The nanobody covered a largely helical surface on the N-terminal domain-containing protein of the replicative helicase inhibitor G39P family. Leucine, isoleucine and alanine side chains formed nonpolar patches there, interspersed with serine, threonine, an aspartate and two arginines.

Target sequence: MITRSDALDIMTAVIAAHPRTAPRWHDDPDAARATADIWAKMFNRHNLAAPDILEAVIVRAADTPQTAPEPGELVAAARQIRQDRASREQGDRDQRALHEAKIDRKIANFAGNFGMEIDGPIR

Starting nanobody: EVQLVESGGGLVQAGGSLRLFCAASGFNFIFSYMAWLRQAPGKRREWVADIDNNGYTRYADSVKDRFTISRDNAKNTVSLQMNSLKPEDTAIYFCARYYIFIDIRTAPEDAPDIYWGQGTQVTVSS

The predicted pose of the binder on its target:
Amino acid sequence: MITRSDALDIMTAVIAAHPRTAPRWHDDPDAARATADIWAKMFNRHNLAAPDILEAVIVRAADTPQTAPEPGELVAAARQIRQDRASREQGDRDQRALHEAKIDRKIANFAGNFGMEIDGPIR
Amino acid sequence: EVQLVESGGGLVQAGGSLRLFCAASGFNFIFSYMAWLRQAPGKRREWVADIDNNGYTRYADSVKDRFTISRDNAKNTVSLQMNSLKPEDTAIYFCARYYIFIDIRTAPEDAPDIYWGQGTQVTVSS
């Protein structure tokens, strides 16, 4: 759950990454707090975690340094980061299963080539 | 939940040294703005030093060259090294977490979005 405190941290990261183009939130603290509350709601609508959003700030700044991101761009980038992590975790499980299947095929092929001796009573 | 826990306070003779620690949790410490403030009996809470997320530091004139604020982002801690202590340094020392849009040097104690620890007592005897 993204809190106002989390949203303020994310806004601070945006200022750090885009010092020339980030909104001047320090000029109007009440507006900064209201913005943070809205950003928190936007991030929570997509069940995003603060670490993924902070990474999104970094990735977006590296790819498109010219302008500070709108919060919707951070939502999209953070969702992609989350999806990429989920895809890697599923791929790791699939590769483990495939590796086990390759080992089983090698055992079966070896036993077939030399009869049942290896598959058999060697204990 | 933001939590700040100060430690390292105590009784020390004038001219001595003390190191305070502030253990932080419940927020992204790397992007945080952190400060030490102090409150002597019957006085308002007074800004002592602060450190931004990049490690840039500022000090009250009364403690400059005697106190050093530092942060350890791996341990989520802020510390205050206090050298050449004077009786007028006697106070409860508070760790604070704040944000770029707050001027911690002048902010009221009840300002929103400033988070405080419980404080640690420093007493400097003659």
């Amino acid at each position: 759950m993204i809190t106002r405190s989390d949203a303020l941290d994310i806004m601070t990261a945006v200022i750090a990454a885009h010092p020339r183009t980030a909104p001047r939130w320090h000029d109007d603290p009440d507006a900064a707090r209201a913005t943070a509350d809205i950003w928190a709601k936007m991030f929570n609508r997509h069940n995003l975690a603060a670490p993924d959003i902070l990474e999104a700030v970094i990735v977006r700044a590296a790819d498109t340094p010219q302008t500070a991101p709108e919060p919707g761009e951070l939502v999209a980038a953070a969702r992609q980061i989350r999806q990429d992590r989920a895809s890697r975790e599923q791929g790791d499980r699939d590769q483990r299963a495939l590796h086990e299947a390759k080992i089983d095929r090698k055992i079966a092929n070896f036993a077939g080539n030399f009869g049942m001796e290896i598959d058999g009573p060697i204990r | 939940e933001v939590q700040l826990v100060e430690s390292g306070g105590g009784l020390v003779q004038a001219g001595g040294s003390l190191r305070l620690f502030c253990a932080a949790s419940g927020f992204n410490f790397i992007f945080s703005y952190m400060a030490w403030l102090r409150q002597a009996p019957g006085k308002r809470r007074e800004w002592v030093a602060d450190i931004d997320n990049n490690g840039y530091t500022r000090y009250a004139d009364s403690v400059k060259d005697r106190f050093t604020i530092s942060r350890d982002n791996a341990k989520n801690t802020v510390s205050l090294q206090m050298n050449s202590l004077k009786p007028e340094d006697t106070a409860i020392y508070f760790c604070a977490r704040y944000y770029i849009f707050i001027d911690i040097r002048t902010a009221p104690e009840d300002a929103p979005d400033i988070y405080w620890g419980q404080g640690t007592q420093v007493t400097v005897s003659s």

All structures and outcomes were computed predictions, and none was measured at the bench. Residues are numbered sequentially along each chain, without an antibody numbering scheme.

## P112->F

The binder's P112, in CDR3, lay against target R33 and hydrogen-bonded to it through the backbone. Phenylalanine here was predicted to destabilize the complex severely. No reliable pose emerged; the loop may have needed proline's rigidity or compact shape.

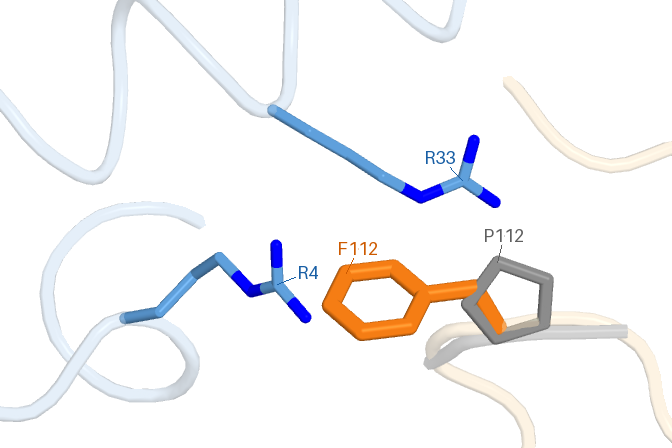
P112->F laid onto the earlier design's pose, with the old side chain gray, the new one orange, and target R4 and R33 blue. Dashes in these pictures mark polar contacts in a single prediction; the text goes by what most predictions agree on, which may be fewer bonds.

## F31->Q

Glutamine replaced the CDR1 phenylalanine that rested on target A13 and L54. The variant underperformed the starting design in silico and could not be placed with confidence. A polar amide probably made a poor partner for those nonpolar side chains.

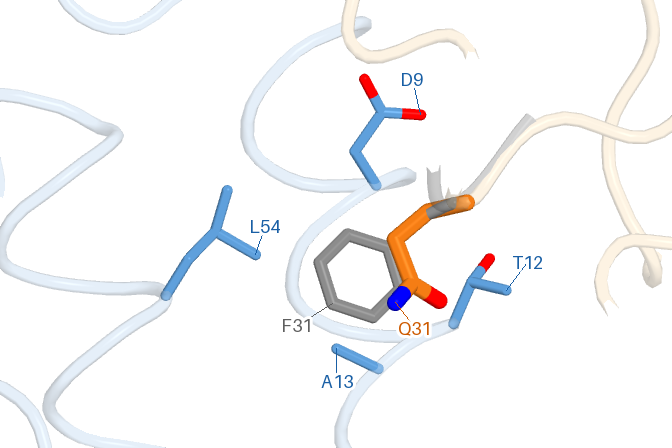
F31->Q with target D9, T12, A13 and L54.

## R97->N

In CDR3, R97 formed a salt bridge with target D9. With asparagine there, the nanobody was expected to be a much weaker binder. Its pose was uncertain, but the shorter, neutral side chain could not supply that charge pair, which likely explains the loss.

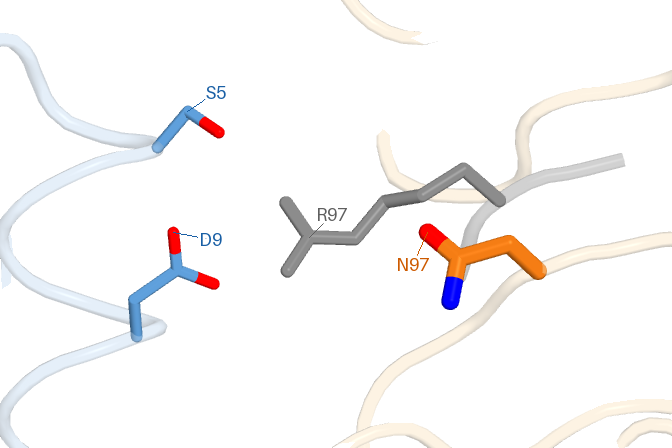
R97->N with target S5 and D9.

## F101->Y

This mutation added a hydroxyl to the CDR3 ring nestled among target L8, H26, P29, A32 and R33. It was predicted to destabilize the complex. The binding geometry was unresolved, though such an enclosed site may have lacked room or a hydrogen-bond partner for the hydroxyl.

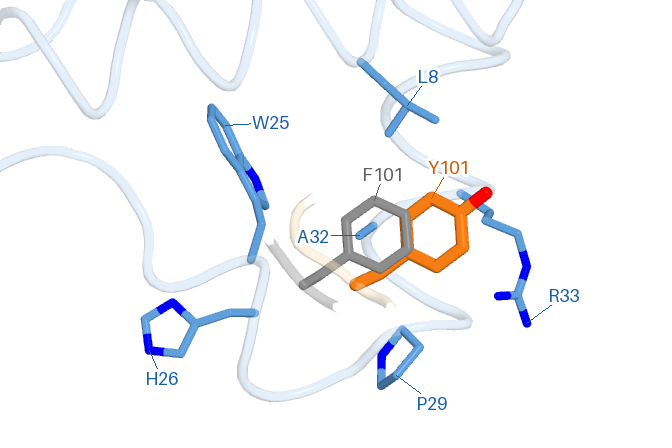
F101->Y with target L8, W25, H26, P29, A32 and R33.

## N53->H

N53, in CDR2, only grazed target T12 and A16. The histidine variant performed about as well in silico as the starting design, which remained the running best. The new ring leaned on target A16, and binder I100 gained contact with target H26, apparently to little effect.

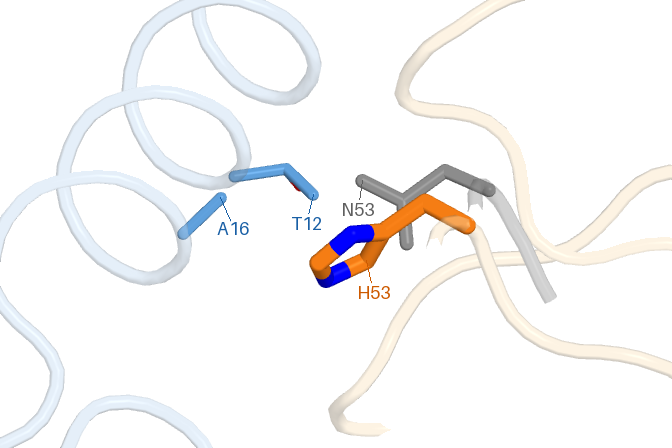
N53->H with target T12 and A16.

## Y33->R

Arginine replaced a CDR1 tyrosine that just brushed target T12. The variant was expected to be a weaker binder and had no trustworthy pose. So faint an original contact does not explain the result.

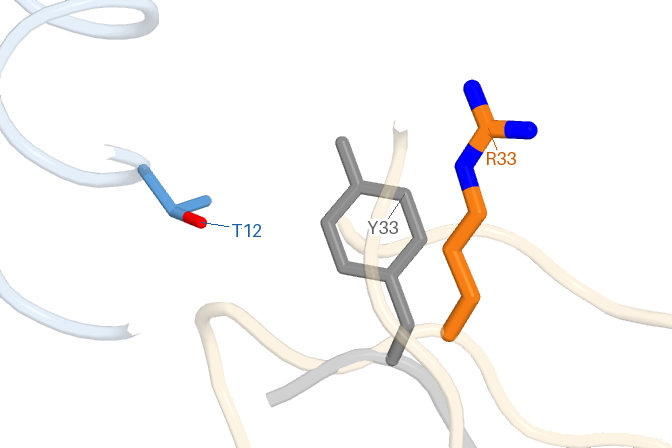
Binder Y33->R with target T12.

## N28->P

N28, in CDR1, sat against target L54. Proline in its place outperformed the starting design in silico, and this variant became the running best. P28 touched both D9 and L54 of the target. Elsewhere, binder Y33 settled onto target T12, binder Y99 hydrogen-bonded to target D9, and binder I100 met target H26. Proline may have stiffened CDR1 in a shape that seated the neighbouring residues better.

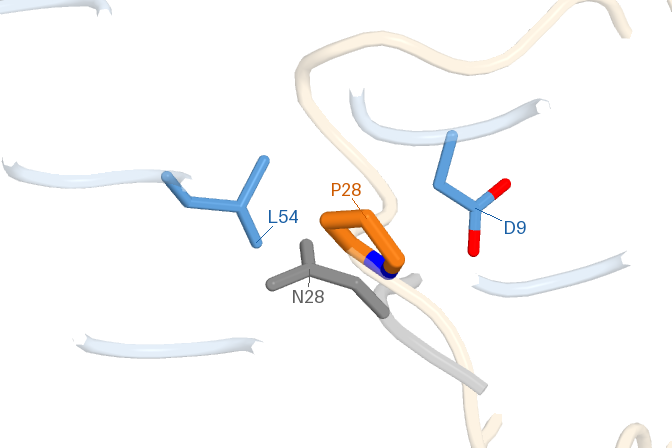
N28->P with target D9 and L54.

## D113->E

The CDR3 residue D113 formed salt bridges with target R4 and R33 and touched target L8. Lengthening it to glutamate was predicted to leave stability about the same, so the running best kept aspartate. E113 retained both bridges and packed against R33 instead of L8, suggesting that charge mattered more than exact reach.

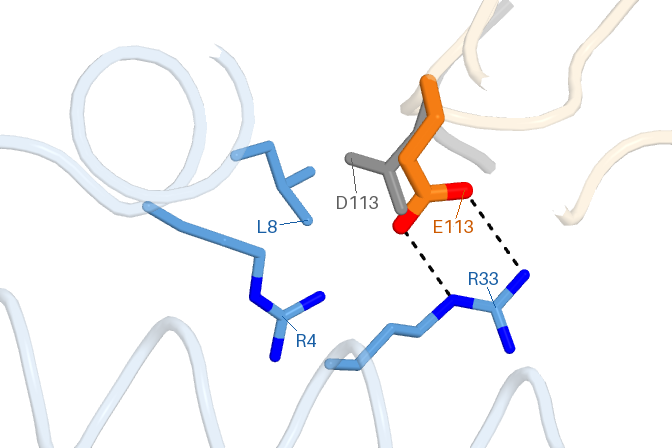
D113->E with target R4, L8 and R33.

## D113->Y

Tyrosine next replaced the same aspartate between target R4 and R33. The variant badly underperformed the running best in silico. No dependable pose was found, plausibly because a bulky, neutral ring left both arginines without their countercharge.

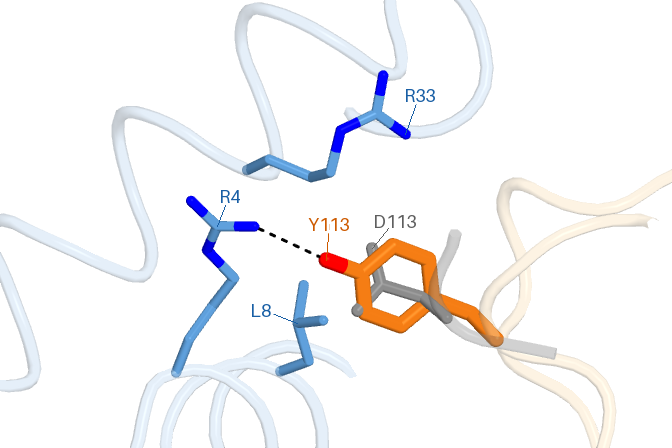
D113->Y with target R4, L8 and R33.

## Y99->F

Y99, in CDR3, hydrogen-bonded to target S5 and D9 and packed against target L8 and D9. Removing its hydroxyl was predicted to stabilize the complex, and F99 joined P28 in the running best. The ring kept its packing while the hydrogen bonds disappeared. Perhaps those bonds had not repaid the cost of stripping water from the hydroxyl.

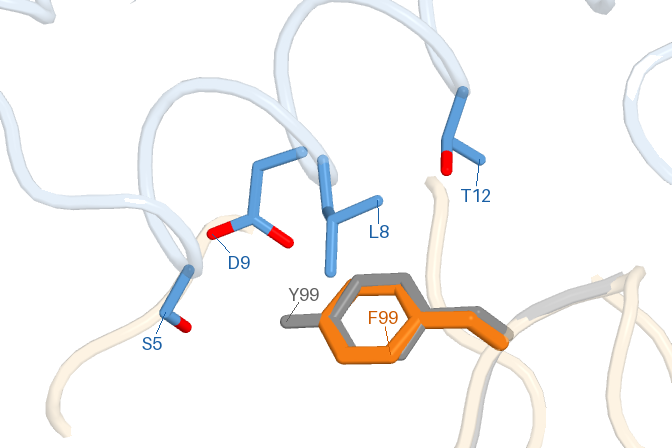
Y99->F with target S5, L8, D9 and T12.

## F99->H

Histidine then replaced the new phenylalanine lying on target L8 and D9. This variant was expected to be a weaker binder, and F99 stayed. The pose shifted, with H99 hydrogen-bonding to target S5 and D9 and packing against S5 and L8. Target S5 gained a hydrogen bond from binder R97 but lost one from binder Y115, while binder F31 left target A16. Taken with tyrosine, this suggested that a nonpolar ring suited the site better than a hydrogen-bonding one.

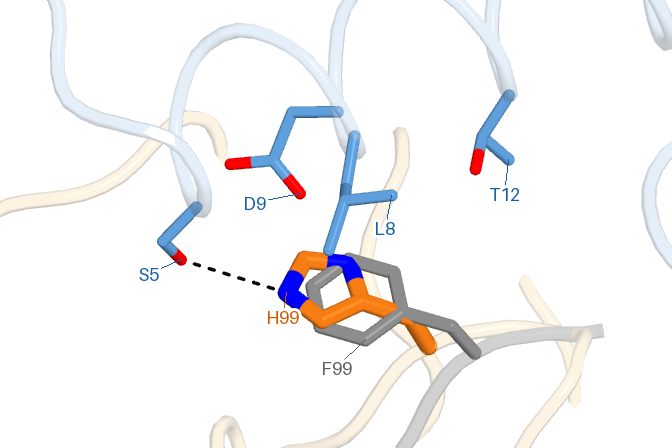
F99->H with target S5, L8, D9 and T12.

## F27->Q

F27, in CDR1, made only glancing contact with target D9. Glutamine there was predicted to destabilize the complex greatly. Q27 hydrogen-bonded to target S5 and D6 and lay against S5, while binder P28 lost contact with target D9. These changes hardly account for so large a drop; the phenylalanine may have supported the fold of CDR1.

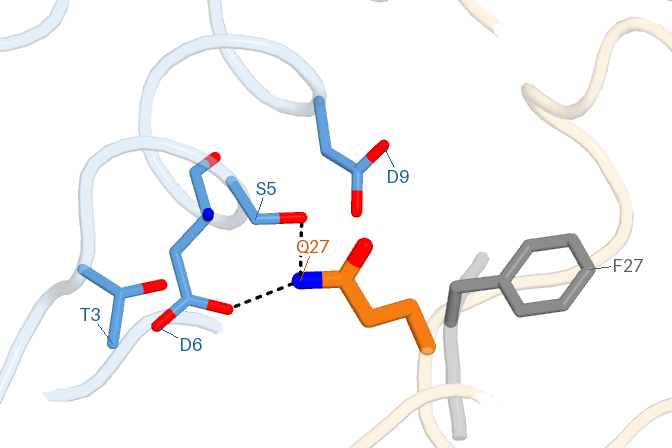
F27->Q with target T3, S5, D6 and D9.

## D113->W

Tryptophan took the place of the aspartate paired with target R4 and R33. The result was expected to be a far weaker binder. Its placement was uncertain, and lost charge, possibly compounded by crowding, was the likely cause.

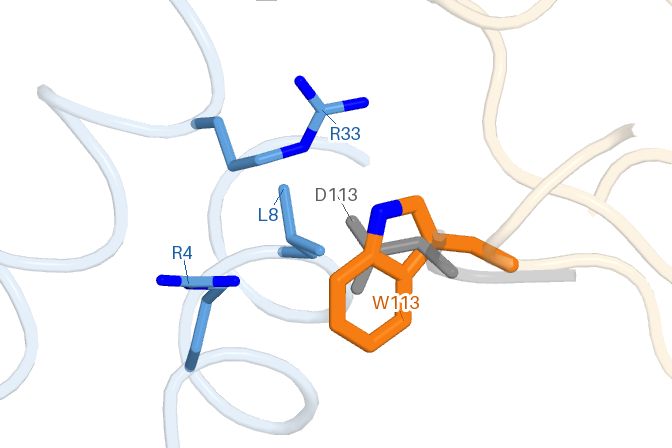
D113->W with target R4, L8 and R33.

## F31->L

In the running best, F31 spanned target A13, A16 and L54. The leucine variant outperformed it in silico and was carried forward. L31 kept only the A13 contact. Binder P28 also parted from target L54, binder F99 from target D9, and binder Y115 lost its hydrogen bond to target S5. These losses do not explain the gain, though a smaller hydrophobe may have fitted the helix with less strain.

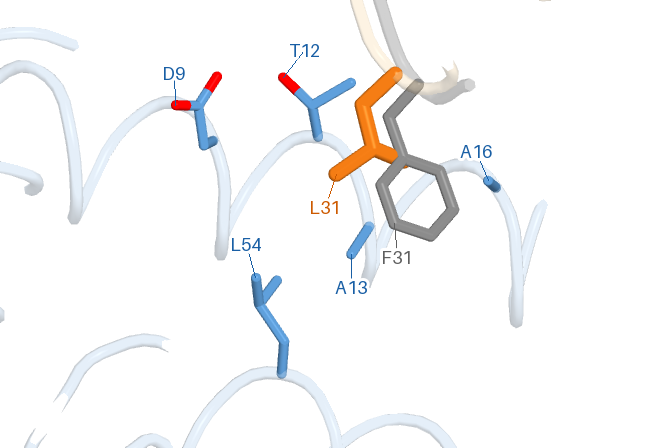
F31->L with target D9, T12, A13, A16 and L54.

## D113->Q

D113 still bridged target R4 and R33 and touched target L8 when it was changed to glutamine. The mutation was predicted to destabilize the complex sharply. Q113 reached all the same partners, but hydrogen bonds replaced the salt bridges. Since the similarly sized glutamate had been tolerated, the missing negative charge was the likeliest reason.

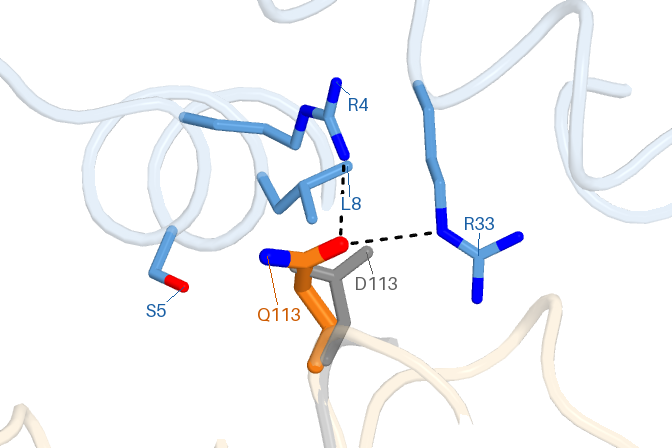
D113->Q with target R4, S5, L8 and R33.

## L31->H

Histidine replaced the CDR1 leucine resting on target A13. The variant underperformed in silico by a wide margin. H31 still touched A13, and binder F99 regained target D9, so the contacts offered little explanation. As with glutamine at this position, polarity was probably unwelcome on the nonpolar patch.

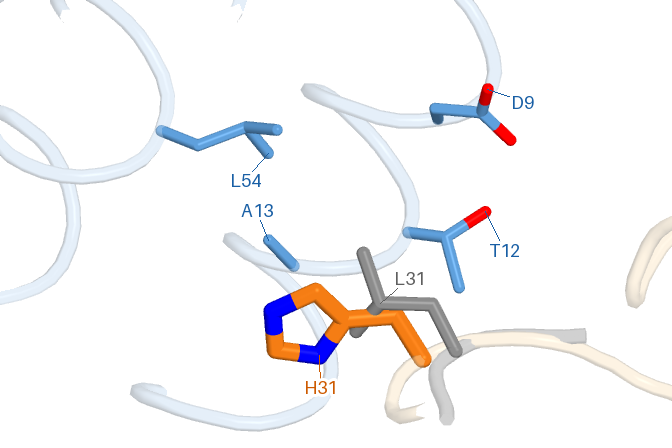
L31->H with target D9, T12, A13 and L54.

## D113->V

This mutation put a small, branched hydrophobe where aspartate met target R4, R33 and L8. The variant was expected to be a much weaker binder, and no convincing pose was obtained. Staying compact apparently could not make up for losing the carboxylate.

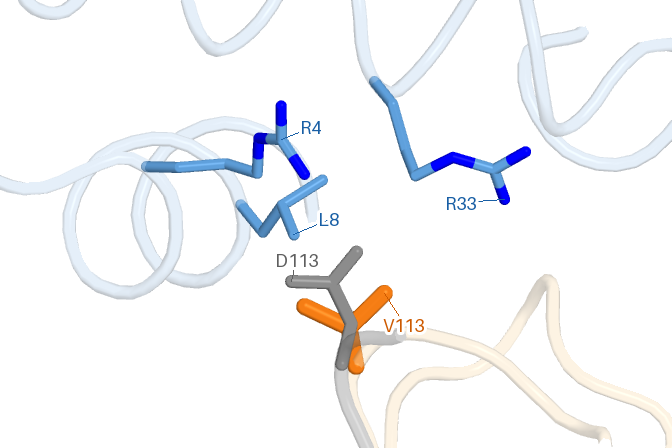
D113->V with target R4, L8 and R33.

## P112->W

Tryptophan replaced the CDR3 proline that held target R33 through packing and a backbone hydrogen bond. It was predicted to destabilize the complex heavily, leaving the pose undefined. Like phenylalanine, it may have crowded R33 or distorted the turn presenting binder D113.

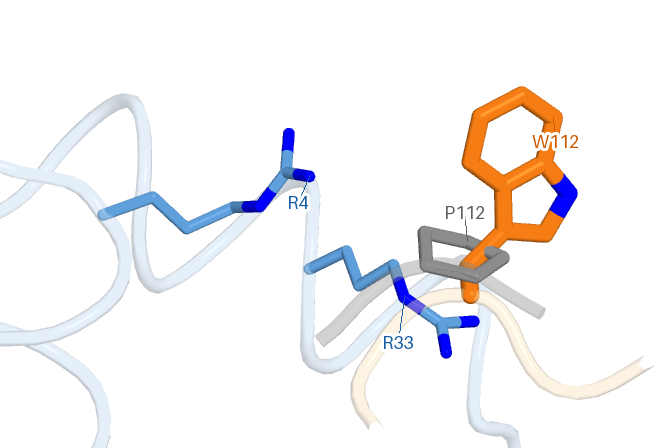
P112->W laid onto the earlier design's pose, with target R4 and R33.

## What the target wants from a binder

The overall best design combined N28->P, Y99->F and F31->L, and it far outperformed the start in silico, with a confidently predicted interface.

Final nanobody: EVQLVESGGGLVQAGGSLRLFCAASGFPFILSYMAWLRQAPGKRREWVADIDNNGYTRYADSVKDRFTISRDNAKNTVSLQMNSLKPEDTAIYFCARYFIFIDIRTAPEDAPDIYWGQGTQVTVSS

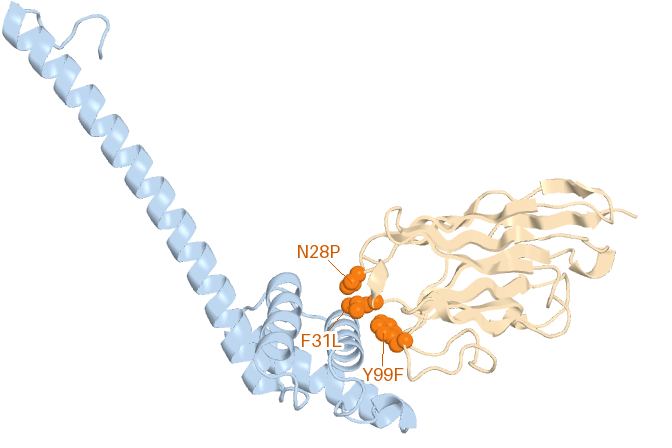
The whole final complex, with the target pale blue, the binder pale orange, and the side chains that differ from the start as orange spheres.

The predictions favored matched charges in CDR3: arginine at binder position 97 facing target D9, and aspartate or glutamate at 113 facing target R4 and R33. They also favored proline at 112 and phenylalanines at 99 and 101, both rings touching target L8. Binder I100 lay on target I15 and H26, although it was never varied. In CDR1, the preferences were proline at 28, leucine at 31 against target A13, and retention of the aromatics at 27 and 33, despite their sparse contact with the target.

The predictions disfavored neutral residues at binder position 113, asparagine at 97, large aromatics at 112, and more polar side chains at 27, 31, 99 and 101. On this surface, extra hydrogen bonds were a poor guide to predicted binding strength, and the better designs paired intact salt bridges with well-fitting nonpolar side chains.